Mutations in a minibinder against a Dyadobacter DUF1398 protein

The target is a DUF1398 domain-containing protein from Dyadobacter.

Target sequence: MEMIELTEELIESAEQRSAGLPYPQLVKNLKAIGVDNYEVKVKNRKRTYTSVNGDKLILAGDLPEFECAEAFKLEEVKAAIKRTQDGLTDYPTFLHEIGAAGIHTYVADLTGMKVIYQGPNSEYEYEEMIPEA

Starting binder sequence: PTIPEMRVEVAEFRRIAAELKVRYDALTDEDERNAIMAEARAHRSSIRAKLALIGSPEAEDLMREAAAILVEYFPELEWSWFPQ

Predicted structure:
């Protein structure tokens, strides 16, 4: 894999190439440009991409801000994930549902192929594996 | 929208998905095939958005029915993840 400095244009291109396709395709595209992981702030979708070399790119939140709950509710997180995977919710609704269940951030660990859901102060609460494309 | 109106839209979506599948099968170019799948997904997303305004158990059943139609014609679009 060629090491390239992360730019907003590279991230946008990776997203465009996976538009309309399932999430594992976006994961594959981001790995191809050297992304090791990315973090999402649930309250507004601020994103931080970290390359395999440790370089970071921060993209500003692009959704209306809301308050995430302080109390973690595991079964509500699982239900939110299942609802969106079943096609009942769109992405902003998914964020609201996990935020209401106490998730403040999530990290897509693309090297480990998993999504890590975190409470306040980045406390680990739950994880799910990312299937291969 | 009303539940009876949305039942009509879901039935129409089955016809649309079948037509898109015929076009999909006639193509060999990957980008053209992906555009057809994205079109099918967009139709289903529009149905979901309208049903979300109703918010009833019947609306959720129709959302699931539309999702099942999408996957029936385009198995590649099985819904397994939605973080972005």
């Amino acid at each position: 894999m060629e090491m390239i400095e992360l730019t907003e244009e590279l991230i946008e291109s990776a997203e465009q190439r996976s538009a309309g396709l399932p999430y594992p395709q976006l994961v594959k595209n981001l790995k191809a440009i050297g992304v090791d992981n990315y973090e999402v702030k649930v309250k507004n979708r601020k994103r931080t991409y970290t390359s395999v070399n440790g370089d970071k790119l921060i993209l500003a939140g692009d959704l209306p801000e809301f308050e995430c709950a302080e109390a973690f509710k595991l079964e509500e997180v699982k239900a939110a994930i299942k609802r969106t995977q079943d096609g009942l919710t769109d992405y902003p609704t998914f964020l609201h549902e996990i935020g209401a269940a106490g998730i403040h951030t999530y990290v897509a660990d693309l090297t480990g192929m998993k999504v890590i859901y975190q409470g306040p102060n980045s406390e680990y609460e739950y994880e799910e594996m990312i299937p291969e494309a | 929208p009303t539940i009876p109106e949305m039942r009509v839209e879901v039935a129409e979506f089955r016809r649309i998905a079948a037509e898109l599948k015929v076009r999909y099968d006639a193509l060999t170019d990957e980008d053209e095939r992906n555009a057809i799948m994205a079109e099918a997904r967009a139709h289903r997303s529009s149905i979901r958005a309208k049903l979300a305004l109703i918010g009833s158990p019947e609306a959720e059943d129709l959302m699931r029915e539309a999702a099942a139609i999408l996957v029936e014609y385009f198995p590649e679009l099985e819904w397994s993840w939605f973080p972005q």

All structures and binding outcomes here are computational predictions rather than measurements, and it would take experiments to confirm them.

Round 1. W79H replaces a tryptophan in binder helix 4 that makes no consistent contact with the target. The modelled interface improves, and this variant becomes the current lead. His79 rests against target Pro24 and Pro131, while binder Phe82 gains contact with target Gln85. The smaller ring may fit beside the prolines more easily than an indole does.

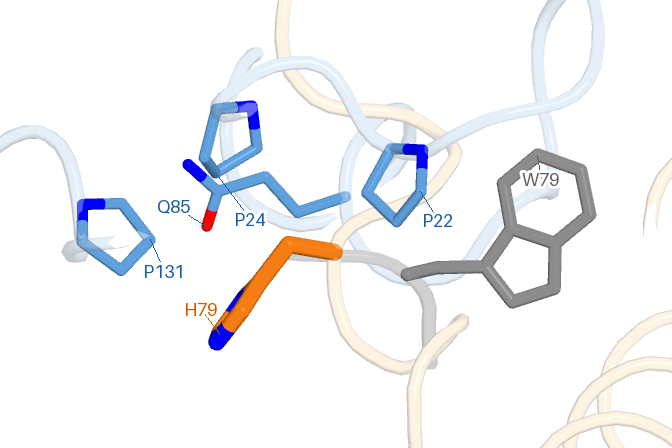
W79H, with the old side chain in gray, the new one in orange, and target Pro22, Pro24, Gln85 and Pro131 in blue. The close-ups each come from a single predicted structure, whose polar contacts are dashed; the text follows the consensus of the predictions, so the two can differ.

Round 2. R48E+F82V changes Arg48 in helix 2, which lies along target Leu88, Thr89 and Asp90 and forms a salt bridge with the aspartate, and Phe82 in the binder's C-terminal loop, which contacts target Tyr23, Gln85, Ile130 and Pro131. The pair is strongly disfavored by the calculation, and no reliable bound arrangement emerges. Glutamate could repel Asp90 and valine could leave a gap, but their effects cannot be separated.

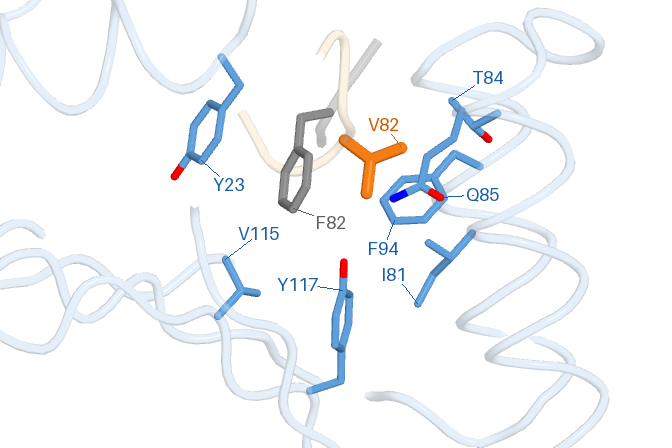
F82V, shown with target residues including Tyr23, Thr84, Gln85 and Val115.

Round 3. W81V shrinks a loop tryptophan that lies against target Gln85 and Gly87. The variant is expected to be a much weaker binder. Val81 touches target Thr84 instead, and binder Phe82 loses target Ile130. The broad indole probably helps position the loop in a way that valine cannot.

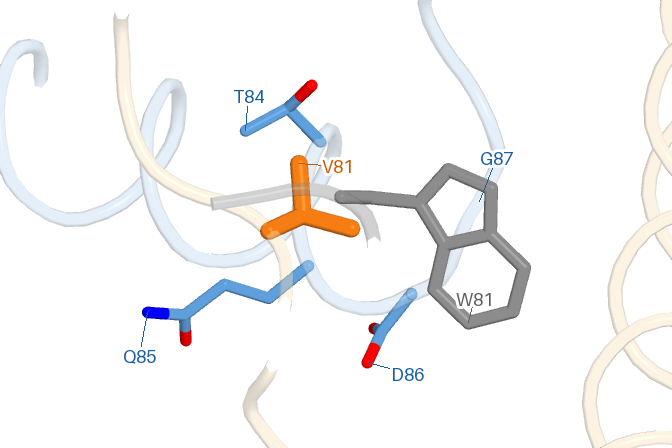
W81V beside target Thr84, Gln85, Asp86 and Gly87.

Round 4. R41L replaces a helix 2 arginine that covers target Gly20 and hydrogen-bonds to the backbone of target Leu21. The mutation is predicted to impair binding severely. Leu41 only grazes Gly20, and its hydrocarbon side chain cannot hydrogen-bond, which likely leaves this target loop without a polar partner.

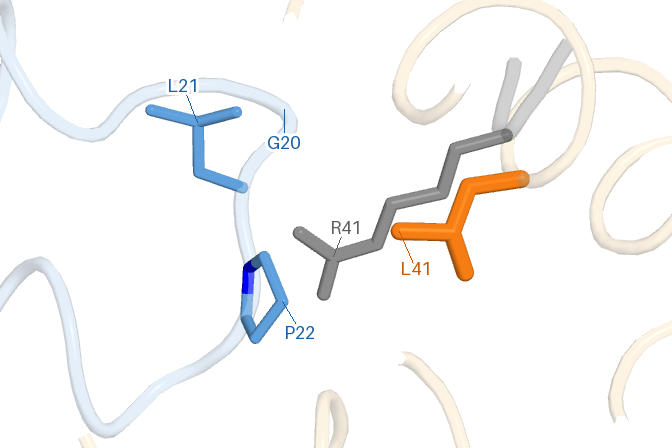
R41L with target Gly20, Leu21 and Pro22.

Round 5. R48N+F82L alters the arginine paired with target Asp90 and the phenylalanine that meets target Tyr23, Gln85, Ile130 and Pro131. By the model, this design is far less likely to bind. Its placement is too uncertain to assign contacts, and the cause could be the lost charge, the lost aromatic ring or both.

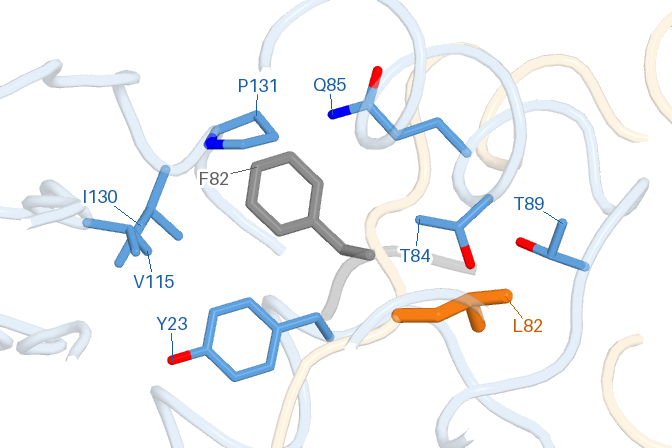
F82L among target residues including Tyr23, Gln85, Ile130 and Pro131.

Round 6. R48K keeps a positive charge where binder Arg48 spans target Leu88 to Asp90. The modelled interface deteriorates sharply, leaving no dependable docking position. Charge alone therefore seems insufficient. Arginine reaches farther than lysine, and its flat guanidinium group can offer paired hydrogen bonds to a carboxylate.

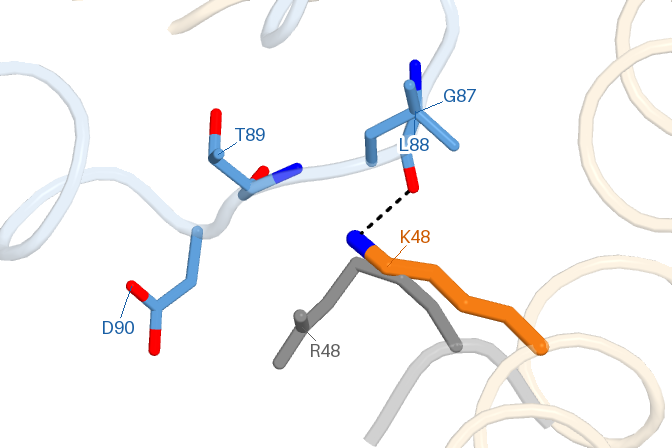
R48K next to target Gly87, Leu88, Thr89 and Asp90.

Round 7. R41T puts a small polar residue in place of the arginine that contacts target Gly20 and the Leu21 backbone. Predicted binding is essentially unchanged, and the current lead stays. Thr41 sits against Gly20 and hydrogen-bonds to its backbone, while binder Met37 picks up target Leu21. Set beside the leucine of round 4, this suggests that a hydrogen bond to the target backbone matters more here than length or charge.

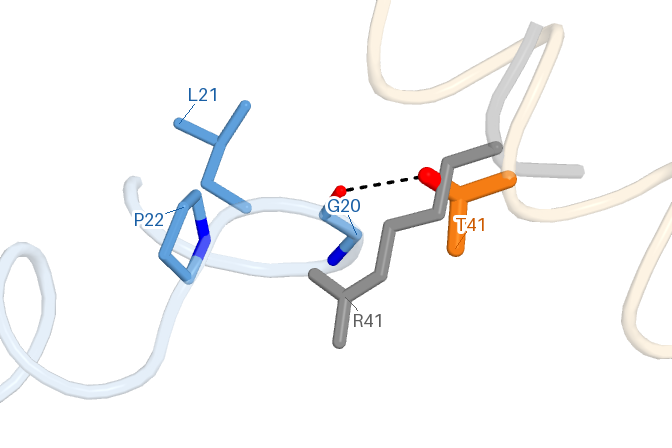
R41T alongside target Gly20, Leu21 and Pro22.

Round 8. R48N on its own substitutes a short, neutral amide for the arginine that bridges to target Asp90. The calculation heavily disfavors it and cannot place the binder with confidence. Asparagine presumably lacks both the reach and the charge for this site. This mutation is enough to produce a loss like that of round 5, so the effect of F82L remains unknown.

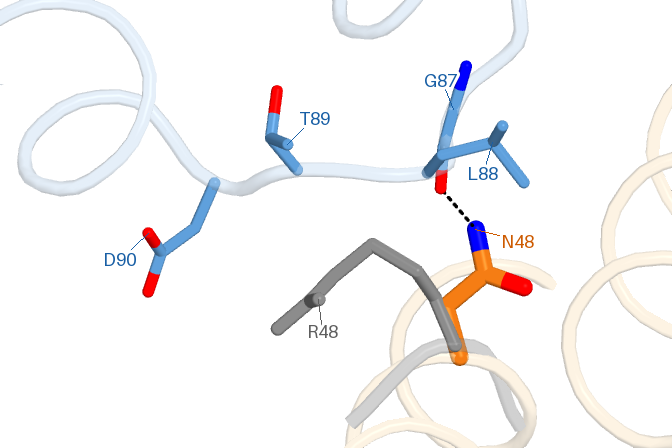
R48N with the target loop from Gly87 to Asp90.

Round 9. M63L+R64A changes neighboring helix 3 residues that both lean on target Leu88. A weaker binder is expected. Leu63 keeps that contact, but Ala64 hardly reaches it. Although new hydrogen bonds form elsewhere, binder Arg41 and Arg44 lose theirs to the target backbone, and binder Arg48 loses its salt bridge. Thinner packing around Leu88 may shift the binder, though neither mutation can be blamed individually.

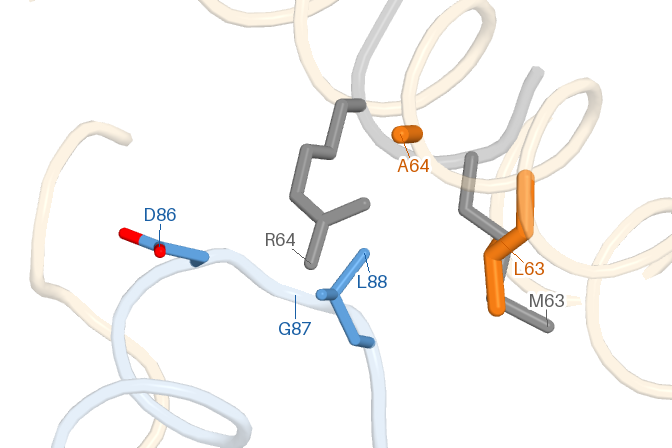
M63L+R64A near target Asp86, Gly87 and Leu88.

Round 10. S80A removes the hydroxyl from a loop serine that just brushes target Pro22. By the model, the variant is about as likely to bind as the current lead, which is retained. Ala80 makes only glancing contact with target Pro22 and Tyr23, and the hydroxyl appears to contribute little.

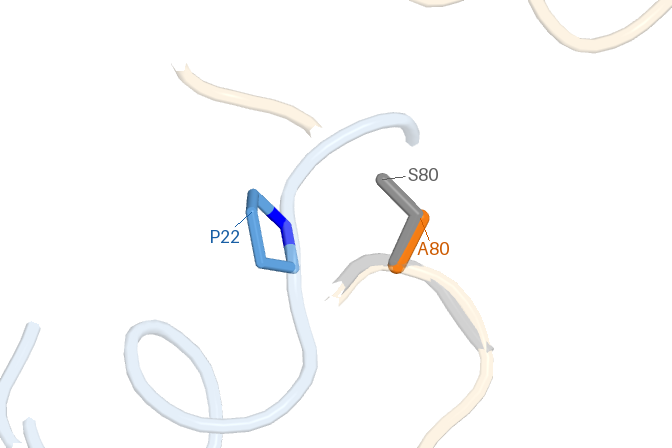
S80A beside target Pro22.

Round 11. R44K+E60D preserves both charges. Arg44 in helix 2 touches target Gly87 and hydrogen-bonds to its backbone, while Glu60 in helix 3 lightly contacts target Leu88. Together the mutations are predicted to impair binding greatly, and the model settles on no trustworthy complex. Both side chains become shorter, so lost reach at either position is a plausible cause.

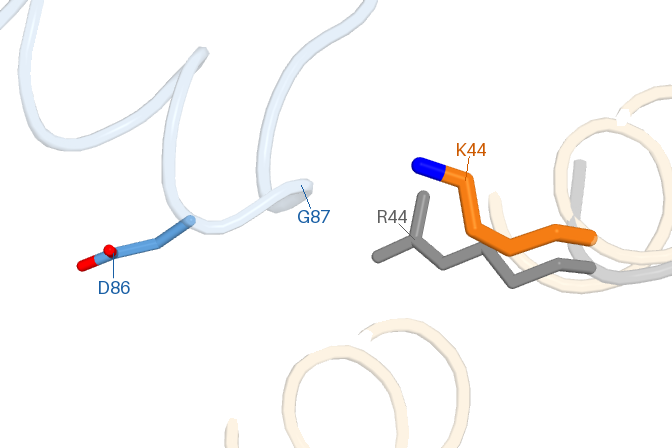
R44K with target Asp86 and Gly87.

Round 12. E60R reverses the charge of a glutamate that skims target Leu88 in the current lead. The design is much less likely to bind, by the model, and its position on the target is unresolved. So faint a contact does not explain the loss. In the starting design, however, Glu60 forms a salt bridge with target Arg83, so an arginine here may be repelled.

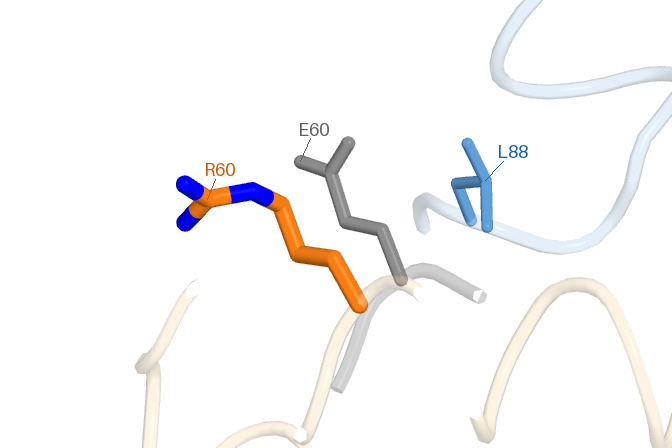
E60R near target Leu88.

Round 13. Q84F replaces the binder's C-terminal glutamine, whose backbone hydrogen-bonds to target Tyr38. The modelled interface deteriorates. Phe84 nestles against target Tyr23 and Tyr91, and its backbone bonds to target Tyr106 instead. Meanwhile binder His79 loses target Pro24, and binder Phe82 loses target Ile130 and Pro131. The new ring seems to gain its contacts at its neighbors' expense.

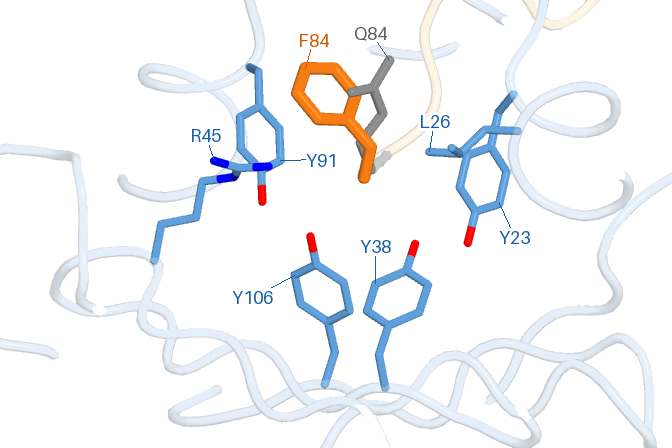
Q84F with target residues including Tyr23, Tyr38, Tyr91 and Tyr106.

Round 14. H79V exchanges the histidine lying against target Pro24 and Pro131 for a branched aliphatic residue. A far weaker binder is expected, with no well-defined bound structure. Since both tryptophan and valine fare worse than histidine, the site appears to prefer a compact, flat, somewhat polar ring.

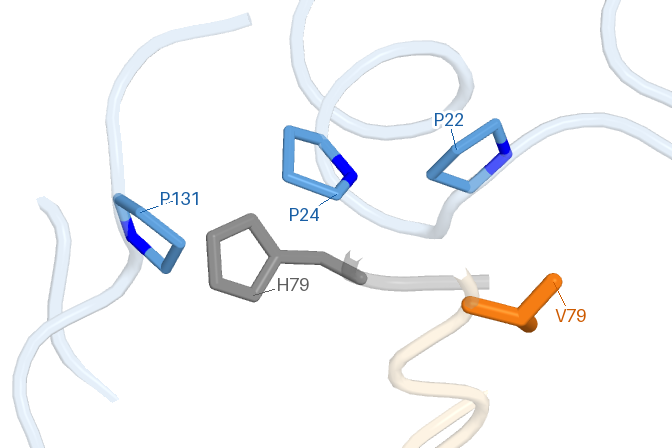
H79V with target Pro22, Pro24 and Pro131.

Round 15. L77A trims a helix 4 leucine that rests on target Pro22. The mutation is disfavored by the calculation. Ala77 scarcely reaches the proline, and although binder Met37 and Arg41 gain contact with target Leu21, this apparently does not make up for the lost hydrophobic cover.

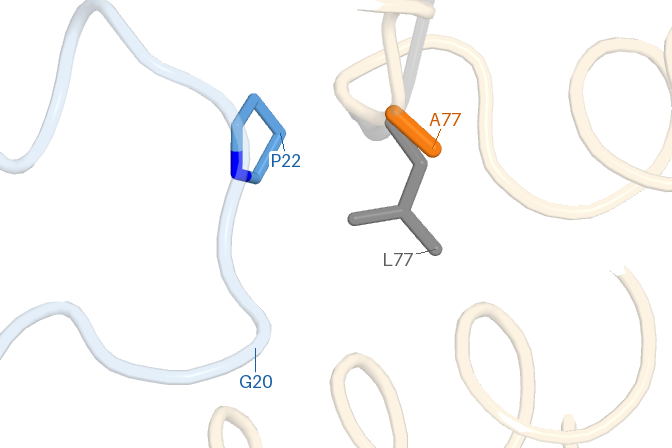
L77A beside target Gly20 and Pro22.

Round 16. R64V+F82W shortens the arginine lying on target Leu88 and enlarges the ring that contacts target Tyr23, Gln85, Ile130 and Pro131. The modelled interface deteriorates drastically, and no contacts can be assigned reliably. Valine is a poor helix former and tryptophan may crowd its site, so either could be responsible.

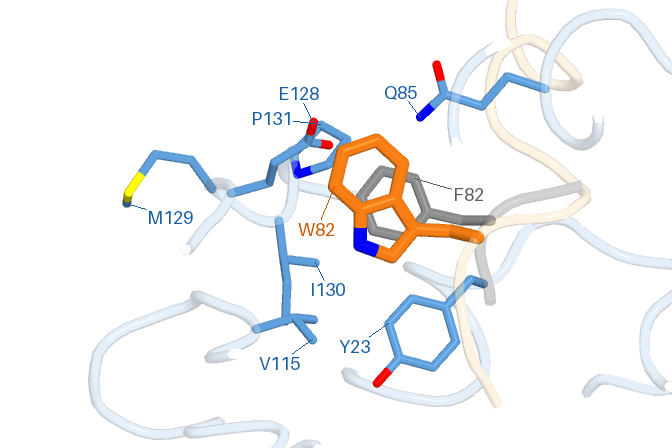
F82W among target residues including Tyr23, Gln85, Ile130 and Pro131.

Round 17. S45E adds a negative charge to helix 2, where Ser45 has no persistent target contact. The mutation is predicted to improve binding, and it joins W79H in the current lead. Glu45 only grazes target Asp90, a like charge, so its direct contact does not explain the gain. Binder Arg41 adds a hydrogen bond to the target Gly20 backbone, while binder Trp81 and Phe82 lose some packing. One possibility is that Glu45 steadies binder Arg41 and Arg48, each about a helical turn away.

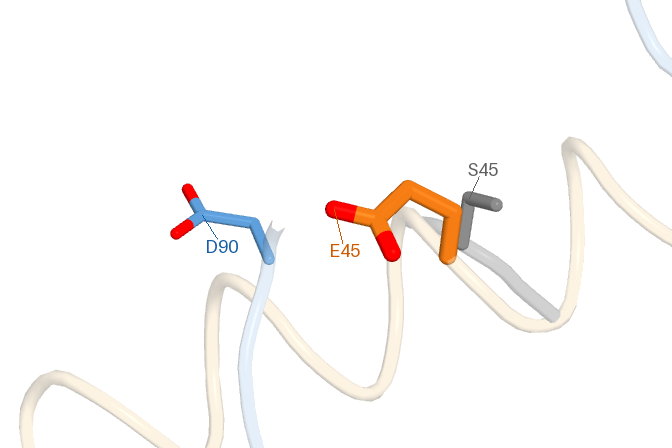
S45E near target Asp90.

Round 18. F82P replaces the loop phenylalanine, which in the current lead sits against target Tyr23 and Val115. The model finds this variant less likely to bind. Pro82 contacts target Thr84 and Phe94 instead. Proline offers less surface and restricts the backbone, which probably redirects the loop.

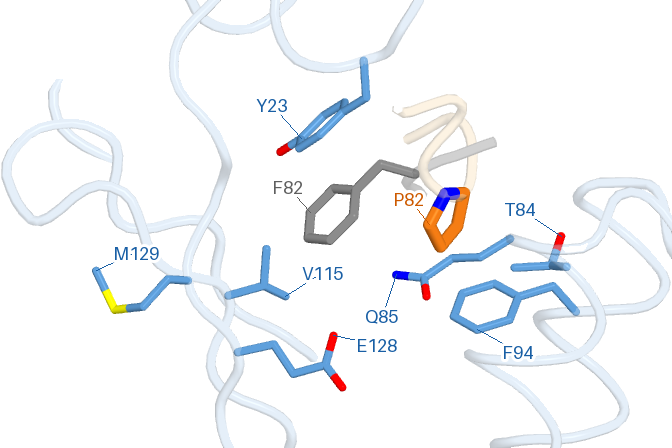
F82P with target residues including Tyr23, Thr84, Phe94 and Val115.

Round 19. A67K+L77M changes a helix 3 alanine in marginal contact with target Asp86 and the helix 4 leucine on target Pro22. The calculation favors the pair, and both enter the current lead. Lys67 lies along Asp86 and hydrogen-bonds to the backbone of target Gln85, while Met77 keeps the proline covered. Binder His79 also gains a main-chain hydrogen bond with target Tyr23. Lysine's reach and charge may suit this acidic spot, and flexible methionine may let helix 4 settle, but neither is tested alone.

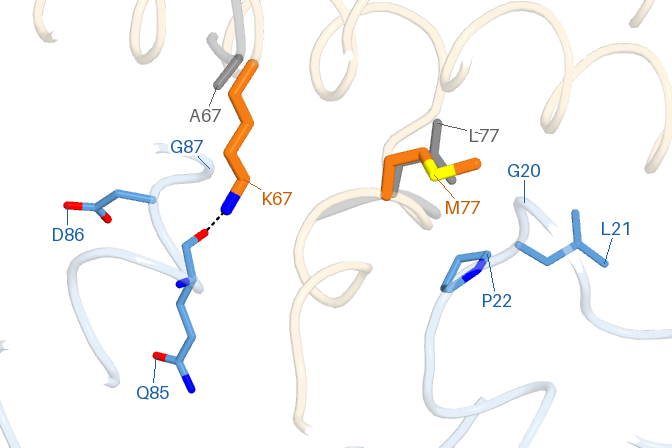
A67K+L77M with target Gly20 to Pro22 and Gln85 to Gly87.

The best design overall carries S45E+A67K+L77M+W79H. It is expected to be a much stronger binder than the starting design, and its interface is modelled with confidence.

Final binder sequence: PTIPEMRVEVAEFRRIAAELKVRYDALTDEDERNAIMAEARAHRESIRAKLALIGSPEAEDLMREAKAILVEYFPEMEHSWFPQ

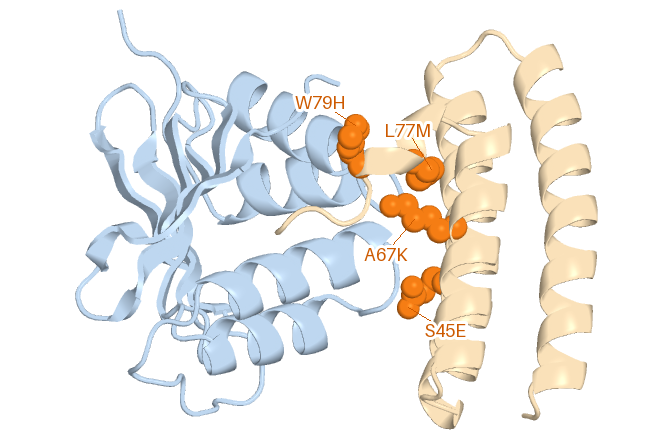
The whole final complex, with the target in pale blue, the binder in pale orange and the side chains that differ from the start as orange spheres.

Along the target stretch from Arg83 to Asp90, the predictions favor long, mostly charged binder side chains. The clearest preference is for arginine at position 48, facing target Asp90, where even lysine is strongly disfavored. The favored design also has Glu60 paired with target Arg83, Arg44 bonded to the target Gly87 backbone, Met63 and Arg64 over target Leu88, and Lys67 reaching target Gln85. The evidence for positions 44, 63, 64 and 67 comes only from paired mutations. Glutamate is preferred to serine at position 45, for uncertain reasons.

Around target Gly20 to Pro24, the predictions favor a side chain at binder position 41 that can hydrogen-bond to the target backbone, either arginine or threonine. They also favor leucine or methionine at 77 to cover target Pro22, and histidine at 79 against target Pro24 and Pro131. The binder's terminal loop does best with aromatic Trp81 and Phe82, while position 80 accepts serine or alanine.

By these calculations, the changes to avoid in the binder are replacing Arg48, reversing the charge at 60, putting a purely hydrophobic residue at 41, shrinking 77 or 81, removing the aromatic ring at 79 or 82, and adding a phenyl ring at 84.